# Tuning a nanobody against LSm5

The starting design was a 124-residue nanobody with no clearly defined way of sitting on its target: the modelling could not place it with confidence. That target was U6 snRNA-associated Sm-like protein LSm5, from the yeast family Saccharomycetaceae. All structures and binding outcomes described here were computed, not measured.

Target sequence: MSLLPDVLPLEVIDKTIGQAVWIILQSQPNREFTGTLIGFDDFVNVIIEDAVEWGIDPNDDFKEIIIMEHHGRMLLSGNNIAMLVPGGKR

Starting nanobody: QVQLVESGGGLVQPGGSLRLSCAASGFTYRPRFLGWFRQDPGKEREFVAALGSAGGPTAYADSVKGRFTISRDNAKNTLYLQMNNPKPEDTAVYYCARLTYDTSSGSGRYILYWGQGTQVTVSS

The predicted pose of the binder on its target:
């Protein structure tokens, strides 16, 4: 079962290693991440470096804000990923 | 019922400009992702540009950076793709994509919705 959007096959993800990505979580609708894709495994669990976590301003539904900046590497489970977008820069 | 309708496609000269629109209707939940993808016959669908739910972050494929601009008008519930300096390689069917929460199947999940596409042809 694919844990990624239907339009991003594994070879596209492989070509994204070392580049910026934008990740939207499946079960956490207010959690999005941007950062550098370091690697992934066969289940599309991904490692992201220097991830920035984005949320929505509680006072303005149309304004995104930085919730947290993560230093170093973090692992995101493929089961929780709804969308992985190559080139996720602001 | 939900609907995404692309418009603004057509024939454009290299170096010209074209603006694509995607009007959304019938959605209950705000989008978490809005984007443009494109596809040539016989090829896989290619990412072009994306916006988050509140108008950031913005992402672009390397092949269109500096030439295409994605934007939205919240009052009109419409997503745009401004295509400046198009090249013959940009010829494709362009699709609007919207990722939004859907509770019709129980506890809810994100579903990726697609428009029907609009043809852009850049003359050589």

Residues are numbered sequentially along each chain, not by an antibody scheme. CDR1, CDR2 and CDR3 are the nanobody's variable loops. A script chose the substitutions, making each candidate from the best design so far.

## R30V, G52L and A54R

The first candidate combined R30V in CDR1 with G52L and A54R in CDR2. None of the original residues had contacts that could be trusted. Predicted affinity was lower, so the starting design stayed. The placement remained uncertain, leaving no structural explanation.

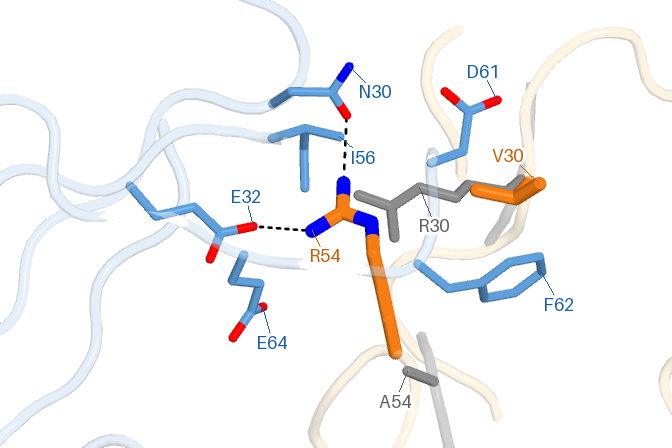
A54R and R30V near target N30, E32, D61 and F62, with the old binder laid onto the new pose; old side chains are gray, new ones orange and target residues blue. The close-ups each come from a single predicted structure, whose polar contacts are dashed; the description keeps to bonds found in a majority of the models.

## S53G, T100V and Y110W

Next came S53G in CDR2 with T100V and Y110W in CDR3, again at positions without reliable contacts. Predicted affinity was higher, and all three were carried forward.

The nanobody now had a defined position. Its W110 lay against target I24, Q26, P29 and A82 and hydrogen-bonded to the backbone of Q26. Binder G53 only grazed target F62, and V100 made no lasting contact. The broad tryptophan ring was a plausible contributor, but this candidate could not separate the three changes.

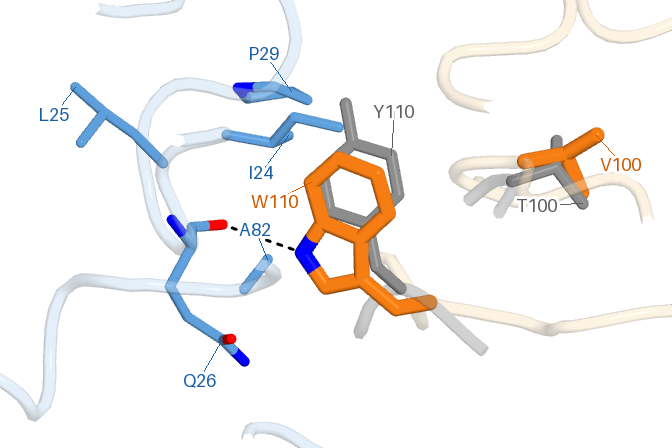
Y110W and T100V, with target I24, L25, Q26, P29 and A82.

## L51Y

Binder L51, in CDR2, had only brushed target W22. With tyrosine there, predicted affinity was much lower, and leucine stayed. The complex could no longer be modelled reliably. So faint a contact hardly explains the loss; perhaps the larger ring disturbed the nanobody's own packing.

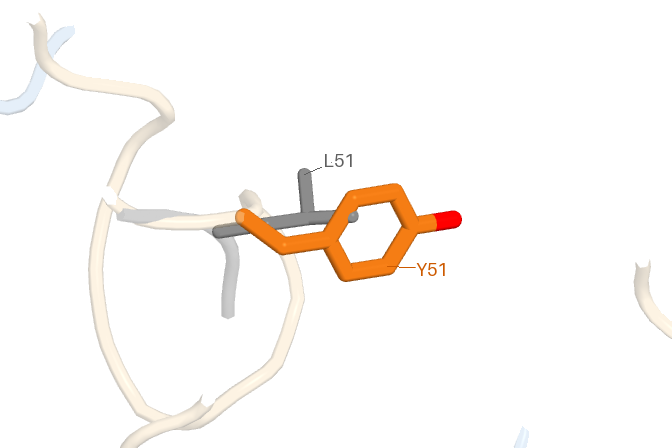
L51Y laid onto the earlier design's pose, with no target residue close enough to draw.

## R32P

Proline replaced R32, a CDR1 residue that rested against target P29 and hydrogen-bonded to its backbone. Predicted affinity came out far lower, and the substitution was dropped. No dependable placement emerged. Proline cannot donate a hydrogen bond and restricts the backbone, either of which could have mattered here.

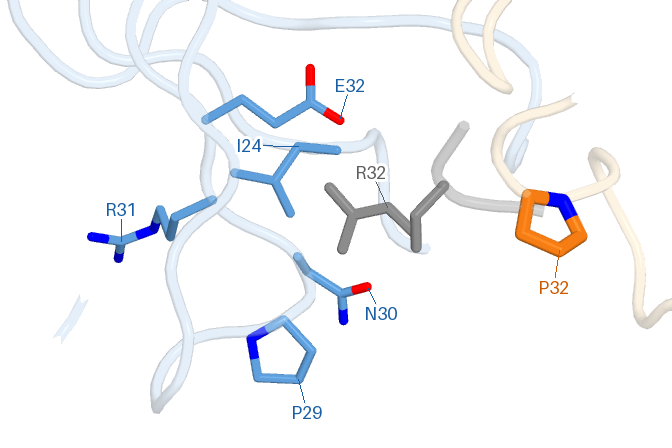
R32P laid onto the earlier design's pose, near target P29, N30 and E32.

## L99I

In CDR3, L99 lay against target M83 and was exchanged for its isomer, isoleucine. Leucine was kept, because predicted affinity was much lower. The binding position became uncertain too. Isoleucine is similarly hydrophobic but branches closer to the backbone, which suggests that shape mattered at this spot.

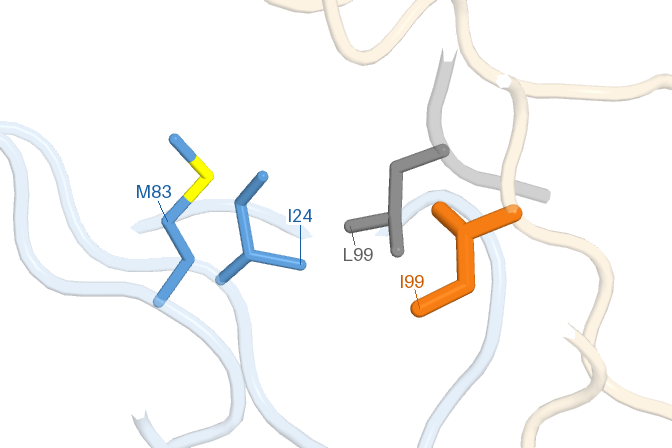
L99I beside target I24 and M83.

## Y101R

This candidate put arginine in place of Y101, a CDR3 residue in contact with target P29. Its predicted affinity was lower, and it was set aside. Its contacts could not be assigned with confidence. Aromatic rings often pack well against proline, and a flexible, charged chain may have been a poor substitute.

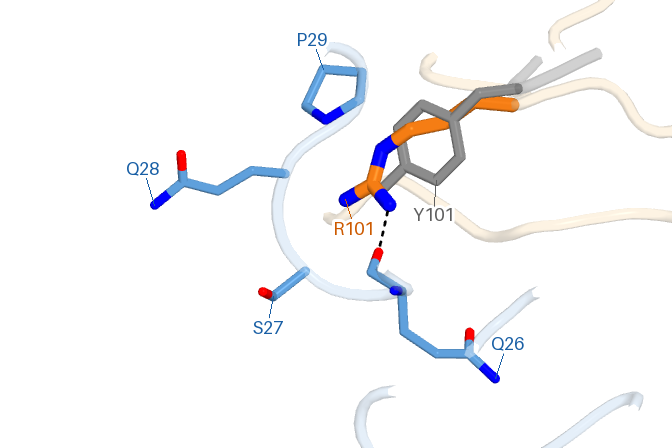
Y101R with target Q26, S27, Q28 and P29.

## R32N

Binder R32, which touched target P29 and hydrogen-bonded to its backbone, became asparagine. Predicted affinity was higher, making this the best design so far.

N32 gave up the packing but kept the hydrogen bond, and binder R30 gained its own bond to the backbone of target P29. A compact donor may have satisfied that backbone while leaving room for the rest of CDR1 to settle.

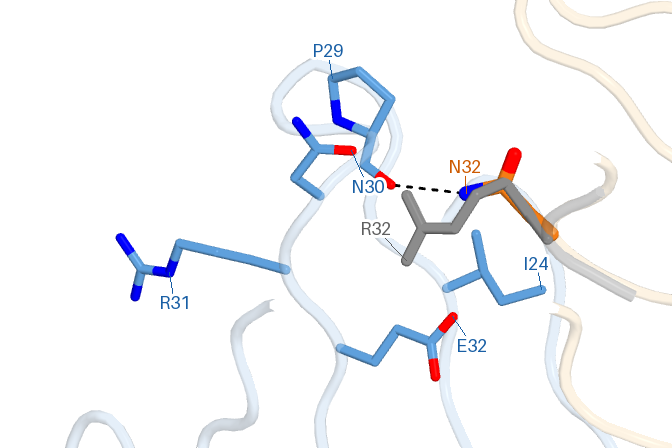
R32N with target P29, N30, R31 and E32.

## F33L

Next door in CDR1, F33 sat on a hydrophobic patch formed by target strand residues W22, M83 and V85. Changing it to leucine gave much lower predicted affinity, so phenylalanine remained. The candidate had no well-defined placement. Leucine probably could not cover the patch as the larger, flat ring had.

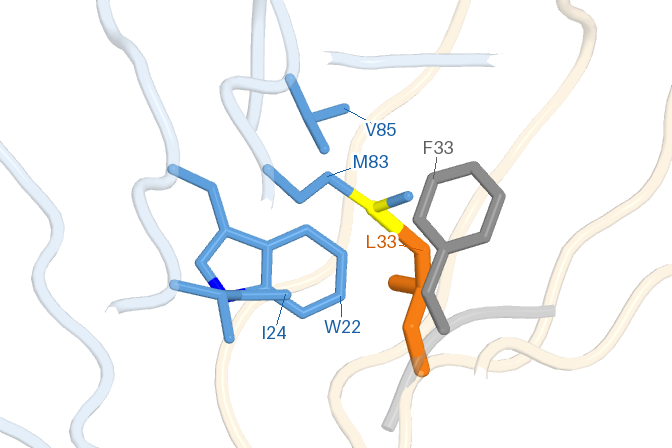
F33L with target W22, I24, M83 and V85.

## W110Y

Binder W110 was returned to tyrosine. In the best design so far, it contacted target I24, P29 and A82 and hydrogen-bonded to the backbone of Q26. Predicted affinity was lower with tyrosine, and tryptophan stayed.

Y110 touched target I24, L25, Q26, P29 and A82, with its hydrogen bond going to the backbone of L25. Touching more residues need not mean fitting better: tryptophan's larger ring and its bond to Q26 may have suited this surface more closely.

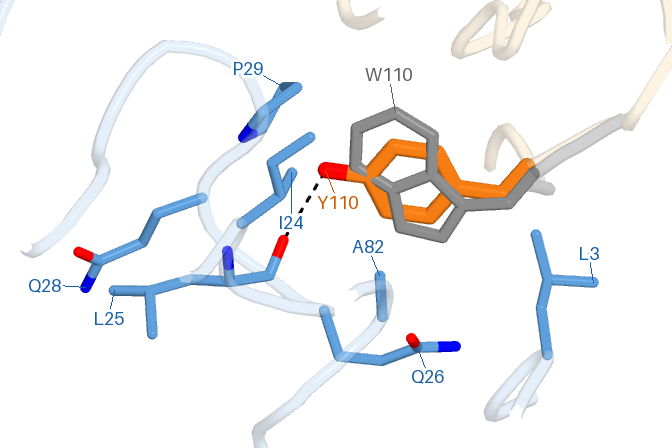
W110Y with target I24, L25, Q26, P29 and A82.

## Y101I

Isoleucine took the place of binder Y101, which lay against target P29. The result was a far lower predicted affinity, and the change was discarded. As with arginine, the binding position was unresolved. Neither a charged nor an aliphatic side chain had replaced tyrosine well, pointing to a role for its ring.

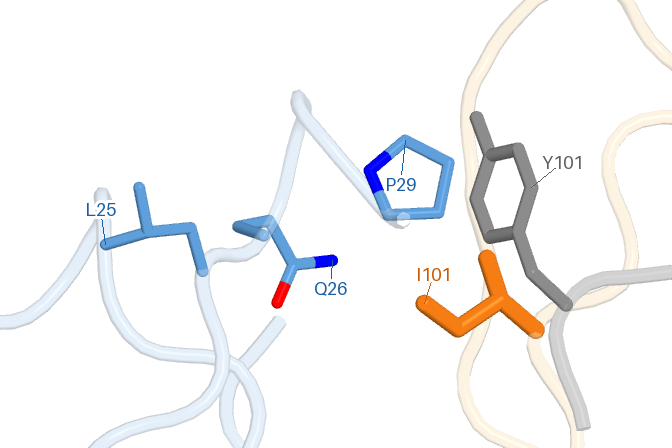
Y101I laid onto the earlier design's pose, near target L25, Q26 and P29.

## G56D

G56 in CDR2, in glancing contact with target E64, K89 and R90, was changed to aspartate. Predicted affinity was much lower, so glycine was retained. The nanobody could not be placed reliably. Aspartate might have been repelled by target E64, or the loop might have needed a backbone shape that glycine adopts more easily.

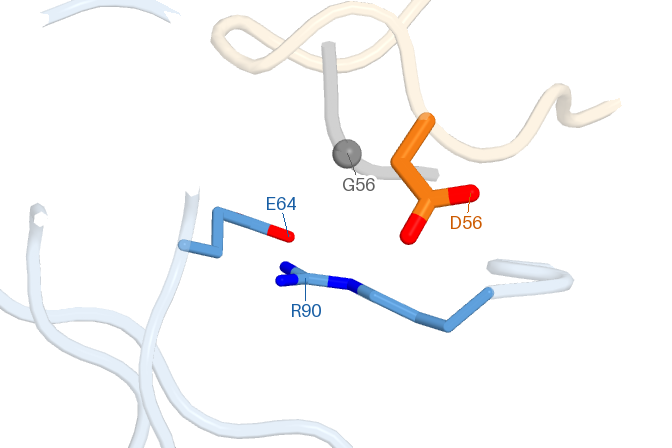
G56D laid onto the earlier design's pose, near target E64 and R90.

## P57I

The neighboring binder residue, P57, rested on target W22, G88 and R90. Substituting isoleucine led to higher predicted affinity, and the change was carried forward.

I57 contacted target W22, G88 and K89, while elsewhere binder W114 came against target V7. The branched hydrophobic chain may have fitted better beside W22, or removing proline's constraint may have let the nanobody shift a little.

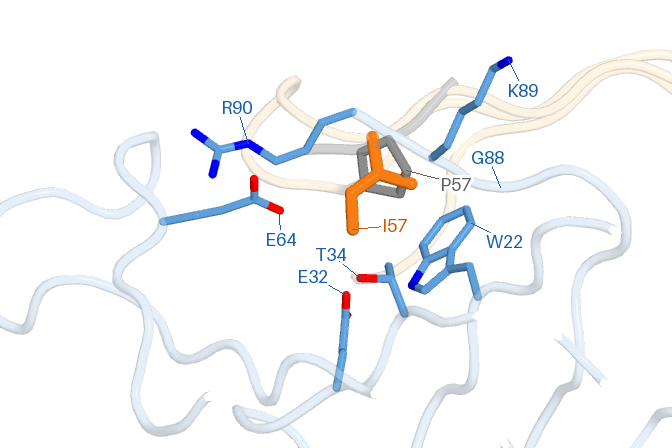
P57I with target W22, G88, K89 and R90.

## N32R

Binder N32, hydrogen-bonded to the backbone of target P29, was switched back to arginine. This candidate had lower predicted affinity, and asparagine stayed.

R32 kept that bond, added packing and a hydrogen bond with target N30, and formed a salt bridge with target E32. However, binder R30 lost its bond to the P29 backbone. The new interactions apparently did not repay that loss or the cost of ordering a long side chain.

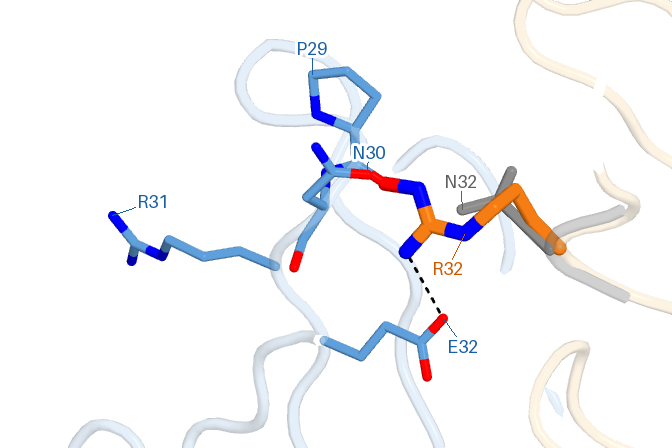
N32R with target P29, N30, R31 and E32.

## G53R

Arginine was introduced at G53 in CDR2, which had only skimmed target F62. Predicted affinity was lower, leaving glycine in place.

R53 hydrogen-bonded to target N30 and made a salt bridge with target D61. Binder R30 also paired with D61 and lay against target F62, but lost its hydrogen bonds to target N30 and the P29 backbone. Again, an added arginine seemed to gain contacts at the expense of binder R30's existing ones.

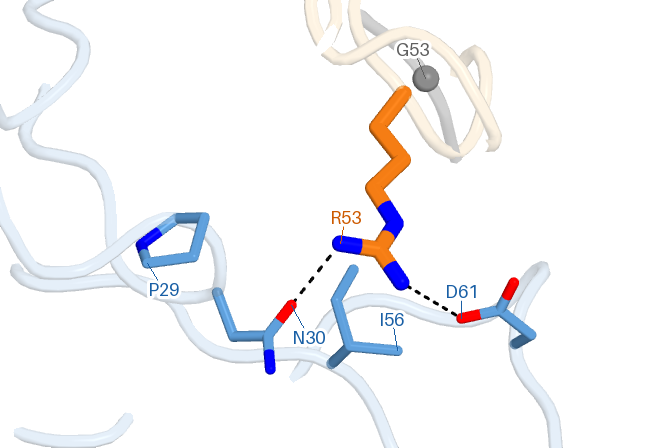
G53R with target P29, N30, I56 and D61.

## A54G

Binder A54 sat against target F62 and E64, and changing it to glycine removed its methyl group. Predicted affinity was higher, and this became the best design so far.

G54 itself only lightly touched target F62, K63 and E64. But the backbones of binder G55 and G56 now hydrogen-bonded to target E64, and binder N32 gained a bond to target E32. The smaller, more flexible residue probably let CDR2 turn its backbone amides toward the E64 carboxylate.

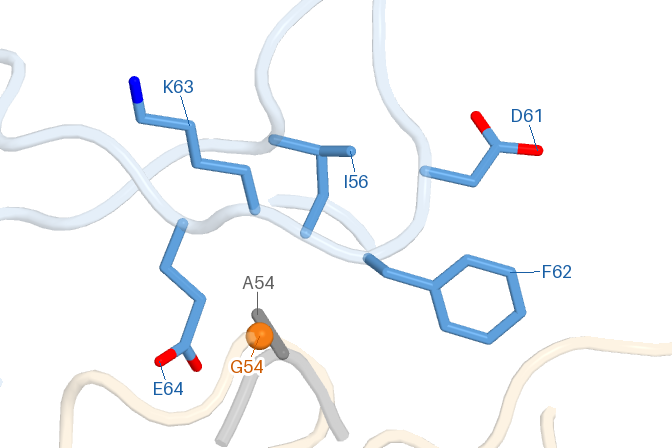
A54G with target D61, F62, K63 and E64.

## G54A, T58I and W110Y

This candidate combined G54A, T58I and W110Y. Binder G54 had grazed target F62 through E64, and T58 had shared a backbone-to-backbone hydrogen bond with target K89. W110 had covered target I24, Q26, P29 and A82, bonding to the L25 and Q26 backbones. Predicted affinity was far lower, and none of the changes was kept.

A54 lay against target F62 and E64, and I58 preserved the backbone bond. Y110 lost the P29 contact and the Q26 bond. Also gone were the bonds from binder N32 to target P29 and from binder G55 to target E64. Losses across the loops may have added up, though no single substitution can take the blame.

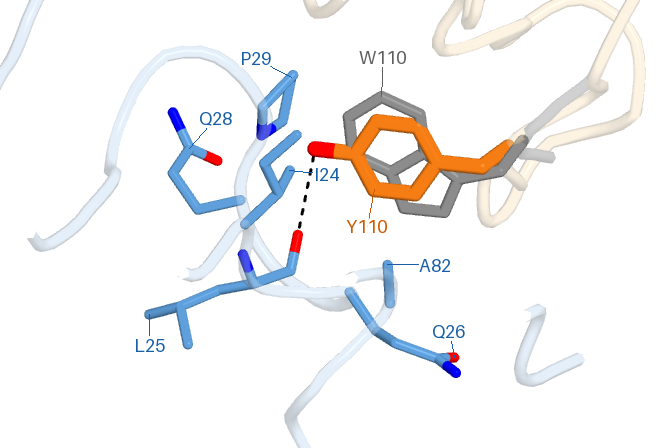
W110Y in the combined candidate, with target I24, L25, Q26, P29 and A82.

## W110Y on its own

Here W110Y was made alone, replacing the same tryptophan with its packing around target I24 and P29 and its bonds to the L25 and Q26 backbones. Predicted affinity was lower, so W110 remained.

Tyrosine still touched target I24, Q26 and A82 and bonded to L25, but lacked the P29 contact and Q26 bond. Binder N32 also lost its bond to P29. Tryptophan may therefore have helped hold this target loop against CDR1 as well as CDR3.

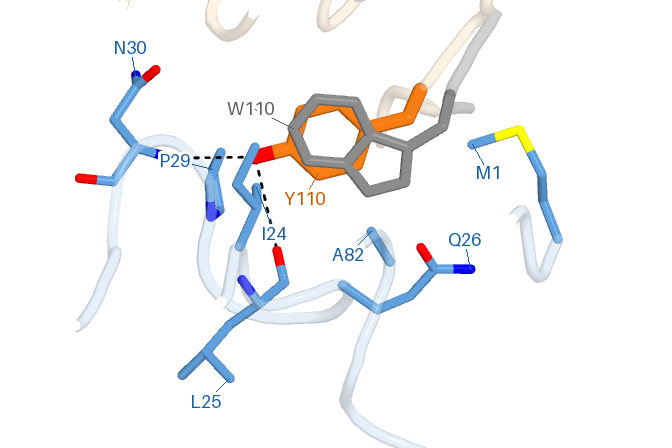
W110Y with target I24, L25, Q26, P29, N30 and A82.

## L112F

L112 in CDR3, which touched target M83, became phenylalanine. Predicted affinity was essentially unchanged, and leucine stayed. F112 contacted the same methionine, suggesting that either hydrophobic side chain could do the job.

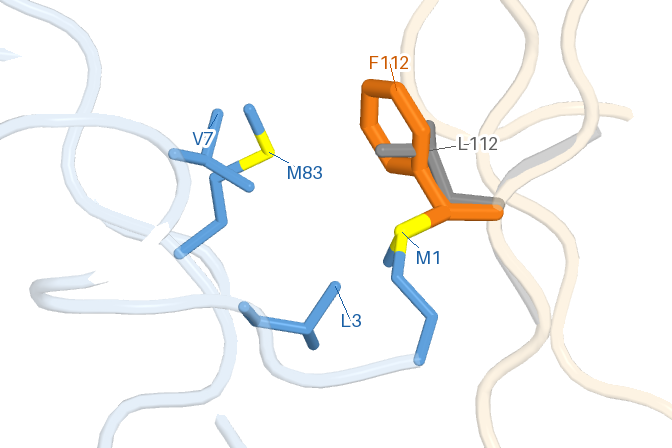
L112F with target M1, L3, V7 and M83.

## S107G

Glycine replaced S107, a CDR3 residue with no persistent target contact. There was little difference in predicted affinity, and serine was kept. G107 did not engage the target either, which probably explains the tolerance. Binder I57 lost its contact with target K89 at no evident cost.

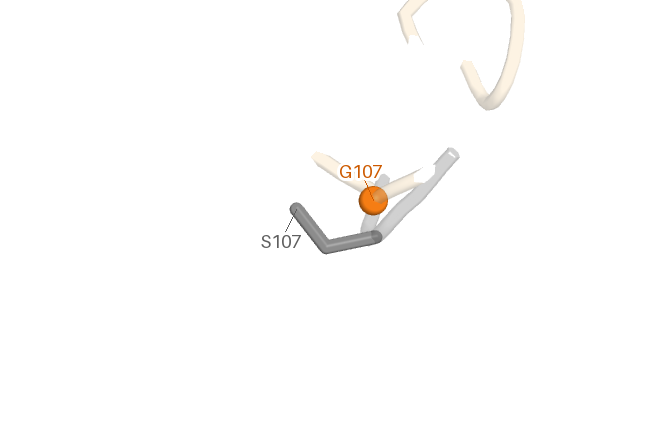
S107G, with no target residue close enough to draw.

## The resulting design

The best design overall was the one produced by A54G. It carried R32N, S53G, A54G, P57I, T100V and Y110W. Its predicted affinity was far higher than the starting design's, and its interface was modelled with confidence.

Final nanobody: QVQLVESGGGLVQPGGSLRLSCAASGFTYRPNFLGWFRQDPGKEREFVAALGGGGGITAYADSVKGRFTISRDNAKNTLYLQMNNPKPEDTAVYYCARLVYDTSSGSGRWILYWGQGTQVTVSS

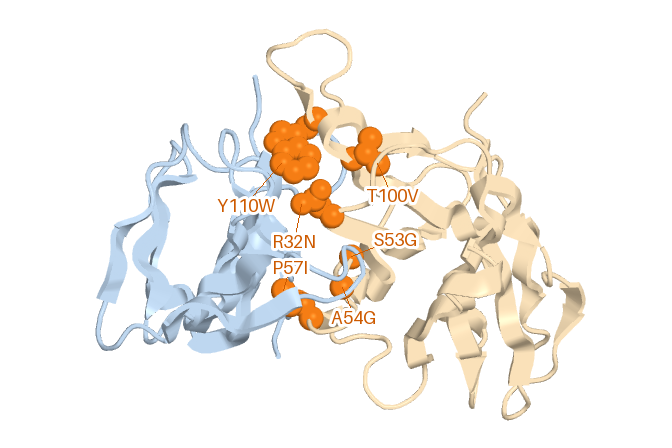
The whole final complex, with the target pale blue, the binder pale orange and side chains that differ from the start as orange spheres.

## What LSm5 wants from a binder

The predictions favored hydrophobic cover for the target's strands. Binder F33 lay over target W22, M83 and V85, and L99 over I24 and M83. Even conservative replacements at these two positions were costly, whereas binder position 112 accepted leucine or phenylalanine. Binder I57 extended the cover across target W22, T34 and W54. Framework residues F37 and F47 touched target V7 and V85 respectively, and N74 met target F62, though none was varied.

Around the target's Q26 to N30 loop, the predictions favored aromatic rings and well-placed hydrogen bonds: tryptophan at binder position 110, tyrosine at 101 and a compact asparagine at 32, with binder R30 bonding to target N30.

In CDR2, they favored glycines at positions 53, 54 and 56, in a stretch whose backbone bonded to target E64. Binder T58 likewise used its backbone to reach target K89.

The changes to avoid, by these predictions, were tyrosine at binder position 51, proline at 32, aspartate at 56, and shrinking or removing the rings at 33, 101 and 110. Arginine at 32 or 53 was also disfavored: each made an attractive-looking salt bridge, yet existing hydrogen bonds disappeared and predicted affinity was lower.